Side-chain changes in a nanobody against a bacterial CHP02436-containing protein

The target is a bacterial CHP02436-containing protein, with this sequence: MNSQSENAAYDKAYKFAIRVVKAYQYLTNEKKEFVLSKQLLKSGTSIGANIAEANGAISVADFSSKMSIAYKECLETKYWLSLLKDTNYINQNAF

The starting nanobody, numbered sequentially along its chain, is: QWQLVESGGGLVQAGGSLRLSCTASGFDFENSAFGWYRQTAGNEREWVAFILIDGITVYADSVEGRFTISRDNAKNTVYLQMNSLKPEDTAVYYCAAHSYNPGTIEVNIYWGQGTPVTVSS

Predicted structure:
Amino acid sequence: MNSQSENAAYDKAYKFAIRVVKAYQYLTNEKKEFVLSKQLLKSGTSIGANIAEANGAISVADFSSKMSIAYKECLETKYWLSLLKDTNYINQNAF
Amino acid sequence: QWQLVESGGGLVQAGGSLRLSCTASGFDFENSAFGWYRQTAGNEREWVAFILIDGITVYADSVEGRFTISRDNAKNTVYLQMNSLKPEDTAVYYCAAHSYNPGTIEVNIYWGQGTPVTVSS
């Protein structure tokens, strides 16, 4: 019945969101980093949420708007990951 | 000065394949997202496929499994591989770039001129 959550793009974004949650858990539990890790969590998990909304879009304008938001969250996530790497909280782009 | 130039459109038989290209310049290509849209005569433009900077792709239900969007950052080019084409895929296809403008602190959408595709039965 609920087949909308089975979109391939949504699945990839959801798998990425899981990796972001695991990165957050590592940063808080192992590295005791509680500030930047929250920013990463918010932006990284919002990508999939906005893709899910775009899949339910009722118009091109609605689709384009949601995809623009997802894109902006990708840029923000990239920024936080780079900052965490460059400050040695994570040693590689495993996440 | 930015540019989005679509190419690869044309006439093709039903069941055939066509590959559209969109070459972008004047964008931070690897940090931009891109989409393909299409418009048939007398109808509103509809979205077809979208690709994010990390390579996540989104497809309209009507094309999923038949069309593939991809990007080549080295060539600043976005592709739409269209397989198993149907007459209802006949449309003008538009490339769109979603690019962040740090001066206005917003994402702008930029449109190409379009490339026509005709699928004959």

Every structure and outcome described here is a model's prediction, and none comes from an experiment.

1. The first mutant pairs S99→R with Y100→K, and predicted binding falls far below that of the starting design, which is our baseline. In the binder's CDR3, S99 only grazes target Y71, whereas Y100 rests against target Y71 and L75 and makes a backbone hydrogen bond to Y71. The mutant cannot be placed reliably on the target, so its new contacts are unknown. Positive charges probably suit this aromatic and aliphatic patch poorly, but the two mutations cannot be judged separately.

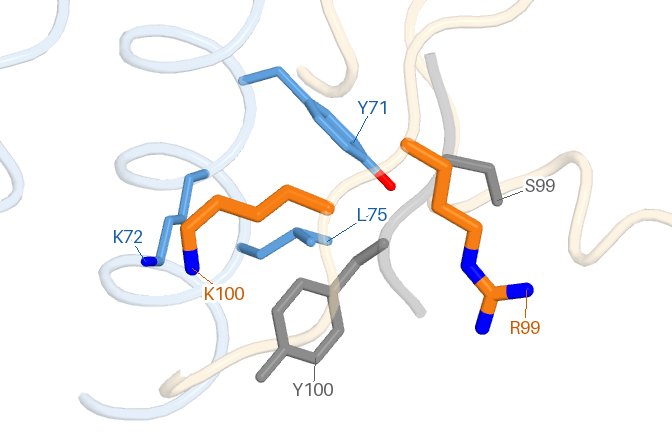
S99→R and Y100→K are overlaid on the baseline pose near target Y71, K72 and L75, with old side chains in gray, new ones in orange and target residues in blue. Here and below, any dashes link polar atoms that lie close in one sampled model; only those that persist from model to model count as bonds in the text.

2. For H98→Y, the computed verdict on binding is strongly unfavorable. H98, in CDR3, lies against target S64 and hydrogen-bonds to target S68, while the mutant has no dependable binding geometry. Tyrosine can also form hydrogen bonds, but it is longer than histidine and may not fit so close to the target helix.

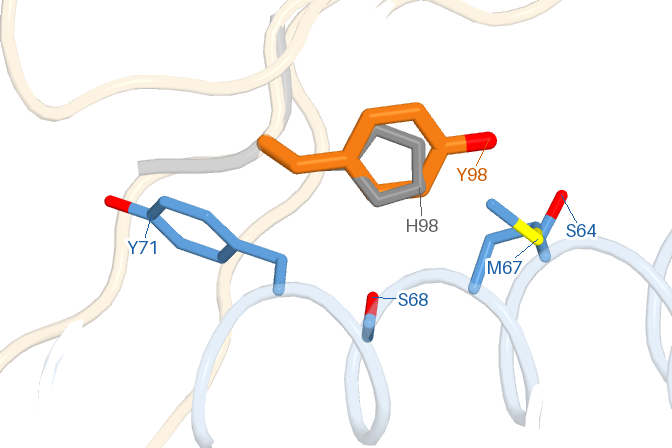
H98→Y is overlaid on the baseline pose beside target S64, M67, S68 and Y71.

3. When you put T57→Y and I109→Q into the binder, predicted affinity drops steeply. In the baseline, T57 of CDR2 just brushes target A9, and I109 of CDR3 sits against target S64. Where the mutant would dock is uncertain. The added bulk at 57 or the switch to a polar side chain at 109 could be responsible, or both.

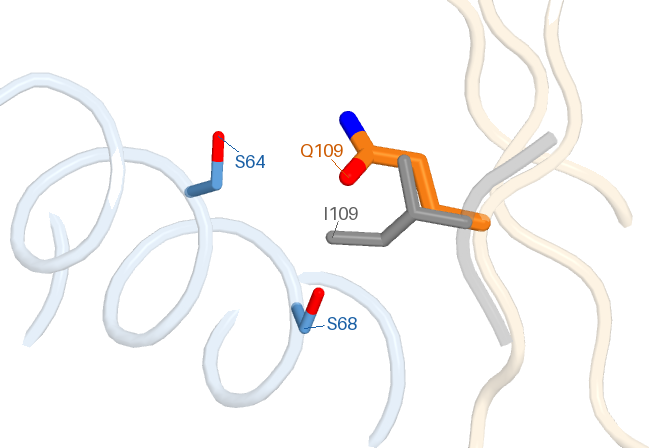
I109→Q is shown with target S64 and S68.

4. Against the target, A33→F makes for a much worse predicted binder. The methyl group of A33, in CDR1, meets target Y71, and no trustworthy complex emerges with phenylalanine in its place. When a side chain as short as alanine already reaches the target, there is probably little room for a ring.

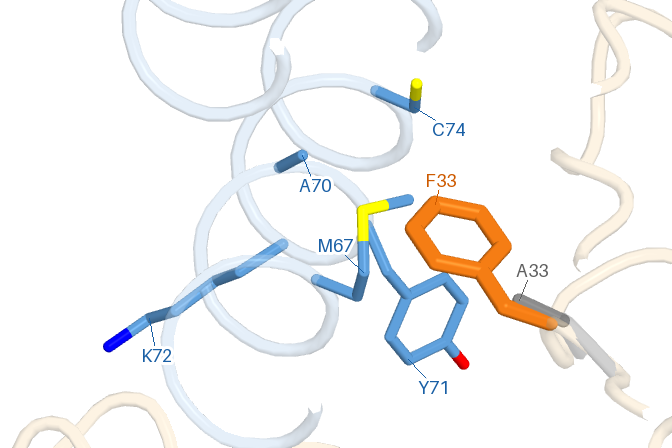
A33→F is overlaid on the baseline pose among target M67, A70, Y71, K72 and C74.

5. Judged against the baseline, V58→L greatly diminishes modelled binding. V58, in CDR2, nestles among the nonpolar target residues A9, I51, F63 and M67. The mutant's placement is too uncertain to read contacts from. Leucine keeps the hydrophobic character but is longer and branches farther from the backbone, which suggests that shape matters here as well as chemistry.

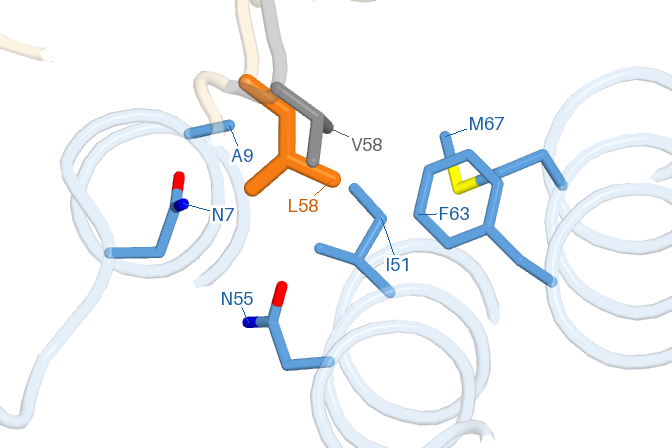
V58→L is shown with target N7, A9, I51, N55, F63 and M67.

6. V58→L with H98→W: predicted binding deteriorates versus the baseline. This mutant enlarges both the valine in the target's nonpolar cluster and the histidine that bonds to target S68, and it settles into no convincing orientation. Crowding is plausible at either site. The loss is smaller than with V58→L alone, a difference the contacts do not explain.

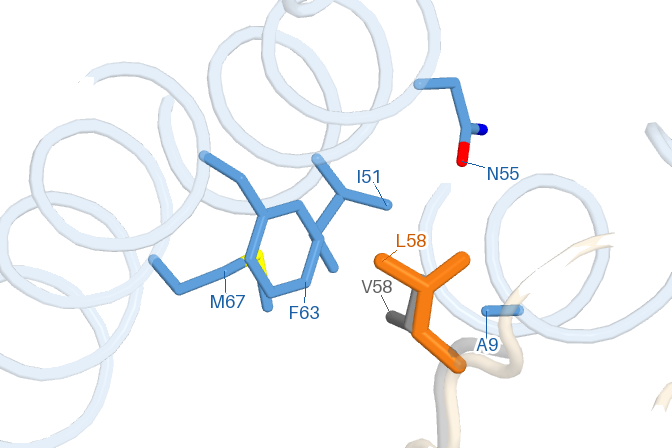
V58→L appears beside target A9, I51, N55, F63 and M67.

7. The mutation considered here is F50→M, and computed binding worsens sharply. F50, in CDR2, presses against target F63 and M67, but the methionine's contacts cannot be assigned with confidence. A flexible chain is probably a poor substitute for a broad, rigid ring on this hydrophobic surface.

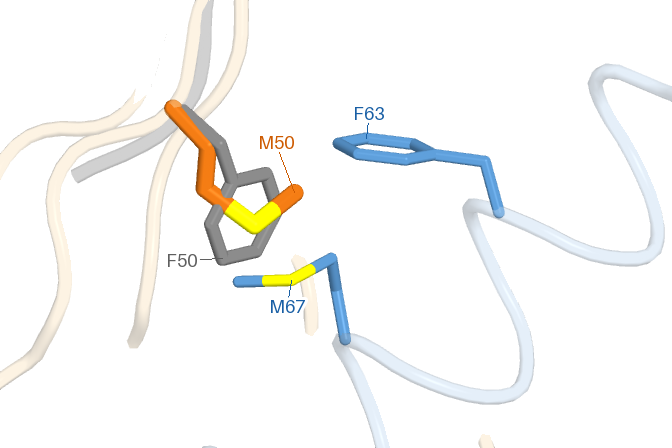
F50→M is overlaid on the baseline pose next to target F63 and M67.

8. Looking at S32→W together with V58→F, the predicted effect on binding is very unfavorable. S32, in CDR1, makes only glancing contact with target Y71, while V58 fits among target A9, I51, F63 and M67. The mutant yields no reliable complex. A ring overfilling position 58 would agree with the leucine result, although the tryptophan may contribute too.

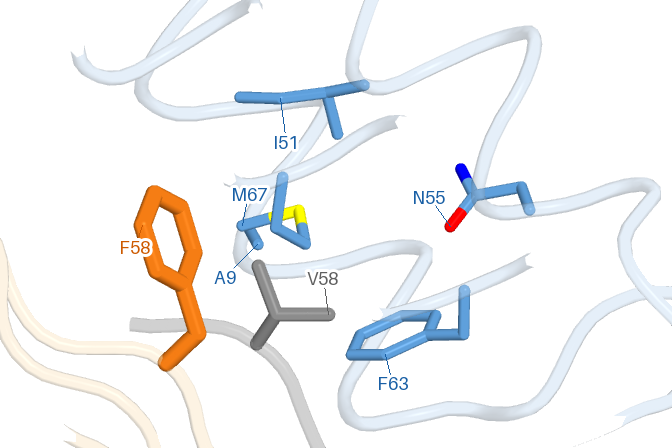
V58→F is shown among target A9, I51, N55, F63 and M67.

9. When you introduce N31→V, the expected affinity falls. N31, in CDR1, has a hydrogen bond to target K78 and a backbone hydrogen bond to target Y71. Valine's side chain cannot hydrogen-bond to lysine, which may account for the loss, but the mutant's position on the target is too doubtful to confirm this.

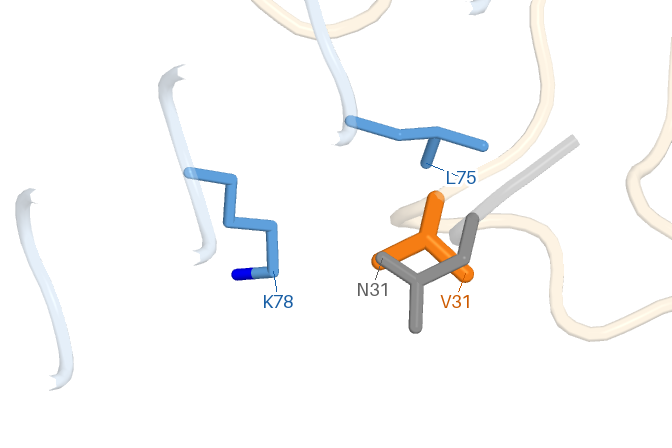
N31→V is shown with target L75 and K78.

10. F50→L makes for a far poorer binder in the prediction. Again the ring facing target F63 and M67 is removed, and again the mutant has no clear docking position. Methionine and leucine both fall short despite being hydrophobic, so this site appears to need the size or flat face of phenylalanine.

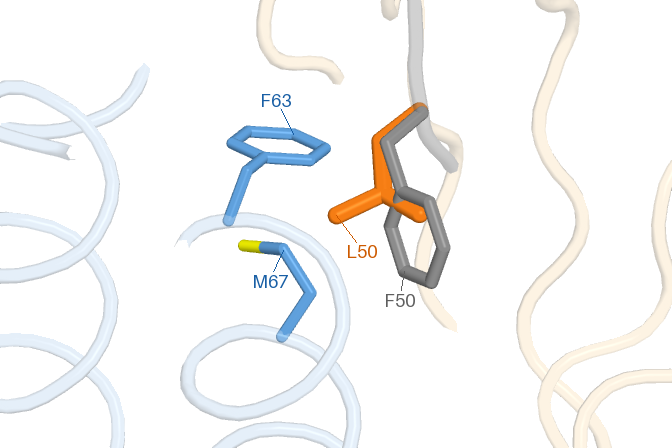
F50→L is overlaid on the baseline pose next to target F63 and M67.

11. Compared with the baseline, H98→Y plus S99→A confers much weaker predicted binding. H98 contacts target S64 and S68, S99 hardly reaches target Y71, and the new contacts are unresolved. H98→Y alone already causes a large loss, and trimming its neighbor to alanine does not rescue it.

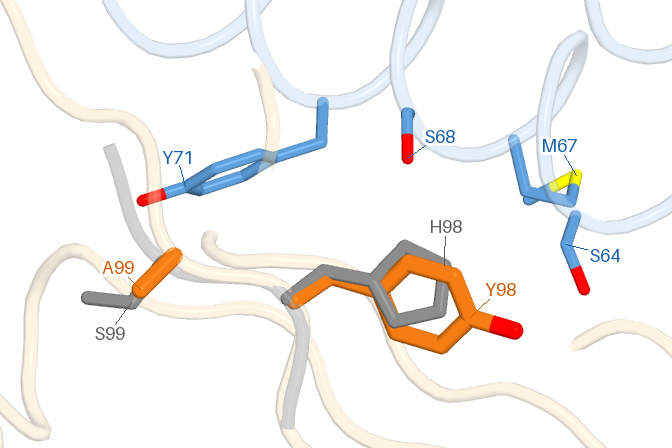
H98→Y and S99→A are overlaid on the baseline pose near target S64, M67, S68 and Y71.

12. I53→L: modelled binding holds about steady, and the starting design remains the baseline. I53, in CDR2, touches target Y71, C74 and L75. Leucine keeps Y71 and C74 but gives up L75. This position seems to tolerate different branching in a nonpolar side chain of the same size.

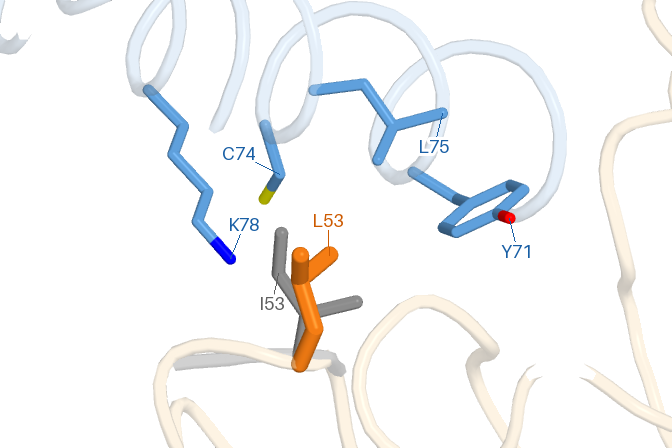
I53→L is shown with target Y71, C74, L75 and K78.

13. This mutant carries D54→F, and its predicted binding improves greatly. D54, in CDR2, scarcely meets target C74, whereas phenylalanine lies against target F16, I47, C74, T77, K78 and L81. The likely explanation is that a ring fills a largely hydrophobic pocket between helices, which a short, charged aspartate cannot use. Elsewhere, binder I56 gains contact with target F16 and binder V107 with target K72, while binder I53 loses target Y71 and binder V58 loses target M67. D54→F is carried forward in the new baseline.

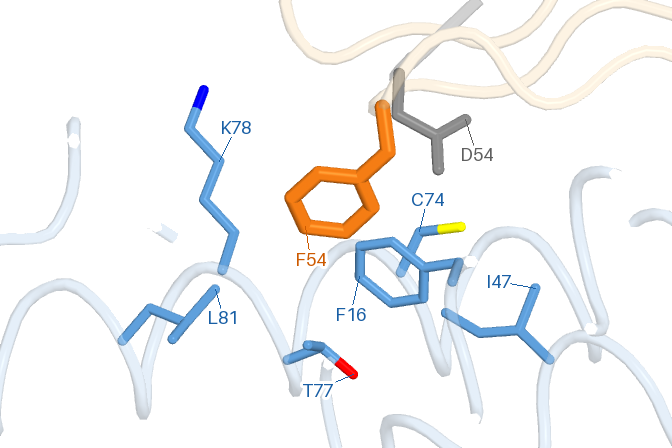
D54→F is shown among target F16, I47, C74, T77, K78 and L81.

14. For T57→D, the computed binding verdict is neutral. In the current baseline, T57 only skims target K12, and aspartate rests against that lysine and forms a salt bridge with it. The charges are complementary, but the cost of drawing them out of water may offset their attraction. A new interaction need not bring a net gain, and the baseline stays as it is.

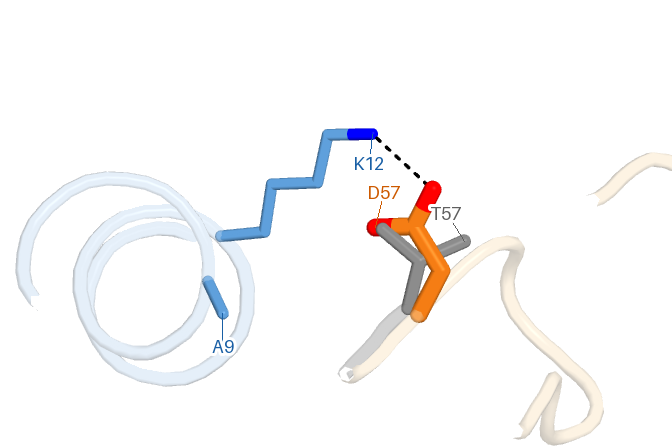
T57→D is shown with target A9 and K12.

15. When you put I53→L and T57→D into the binder together, predicted affinity rises. Baseline I53 touches target C74, L75 and K78, whereas L53 touches C74 and restores contact with target Y71. D57 again replaces a marginal contact with a salt bridge to target K12. Each mutation is about neutral alone, although I53→L is tested singly only without F54. Small benefits may add up, or leucine may fit better beside F54, and these mutants cannot distinguish the two explanations. Both mutations join the baseline.

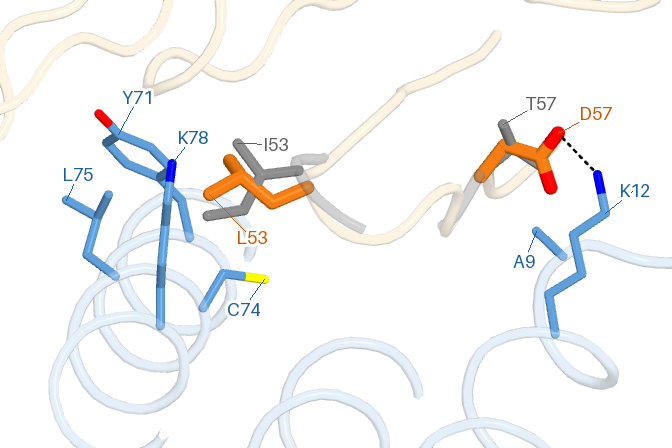
I53→L and T57→D are shown with target A9, K12, Y71, C74, L75 and K78.

16. Against the target, N31→W with V58→H makes for a worse predicted binder. W31 keeps the backbone hydrogen bond to target Y71 and leans on target L75 and K78, but loses the asparagine's hydrogen bond to K78. H58 retains target I51 and adds a hydrogen bond to target N55, while giving up the valine's contacts with target A9 and M67. Either trade could be costly, since the earlier mutants at both positions also fare worse. Neither mutation is kept.

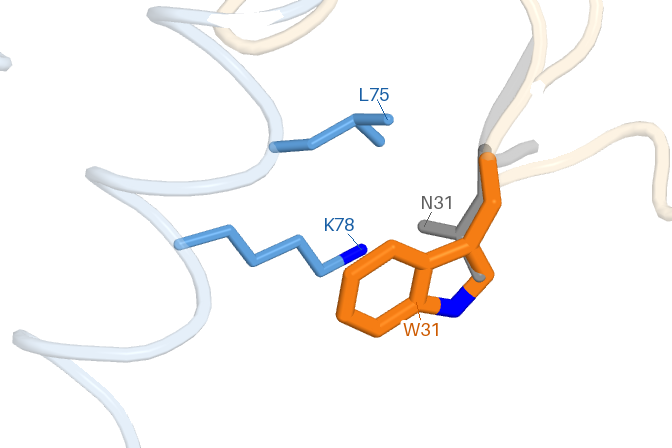
N31→W is shown with target L75 and K78.

The best design overall is mutant 15, which carries I53→L, D54→F and T57→D. It is predicted to bind far better than the starting design, and its interface is modelled with confidence. Its sequence is: QWQLVESGGGLVQAGGSLRLSCTASGFDFENSAFGWYRQTAGNEREWVAFILLFGIDVYADSVEGRFTISRDNAKNTVYLQMNSLKPEDTAVYYCAAHSYNPGTIEVNIYWGQGTPVTVSS

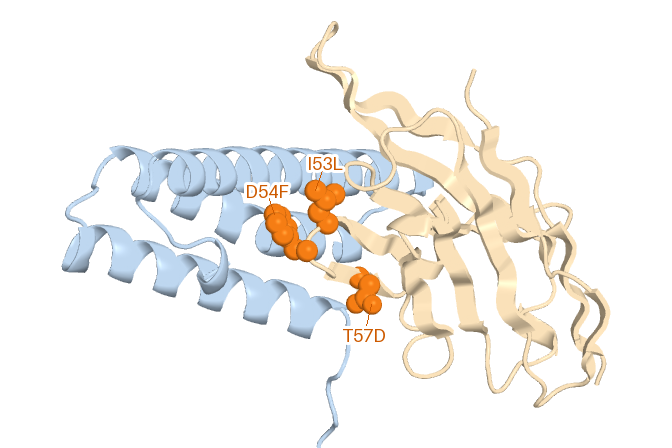
The whole final complex has the target in pale blue, the binder in pale orange and the side chains from I53→L, D54→F and T57→D as orange spheres.

The predictions favor a binder that covers this target's helical surface with closely fitted hydrophobic side chains, especially from CDR2. Phenylalanine at binder position 54 gives the largest predicted gain, apparently by occupying the pocket around target F16, I47, C74 and L81. Position 50 favors phenylalanine against target F63 and M67, and position 58 favors a compact valine beside target A9, I51 and M67. Position 53 accepts isoleucine or leucine, with the best result when leucine is combined with D57, which pairs with target K12.

Around this core, the predictions favor keeping binder A33 small against target Y71 and retaining the hydrogen bonds from binder N31 to target K78 and from binder H98 to target S68. Binder Y100 against target Y71 and L75, and binder I109 against target S64, also seem worth keeping, though they are changed only in double mutants. Binder Y37, W47, L52, I56, Y59 and V107 add modelled contacts, but their preferences are untested.

The changes that the predictions disfavor are larger side chains at binder positions 33, 58 and 98, methionine or leucine at 50, valine at 31, and paired positive charges at 99 and 100. Added bulk appears to help where an unfilled nonpolar pocket lies within reach, and to hurt where the existing side chain already fits closely.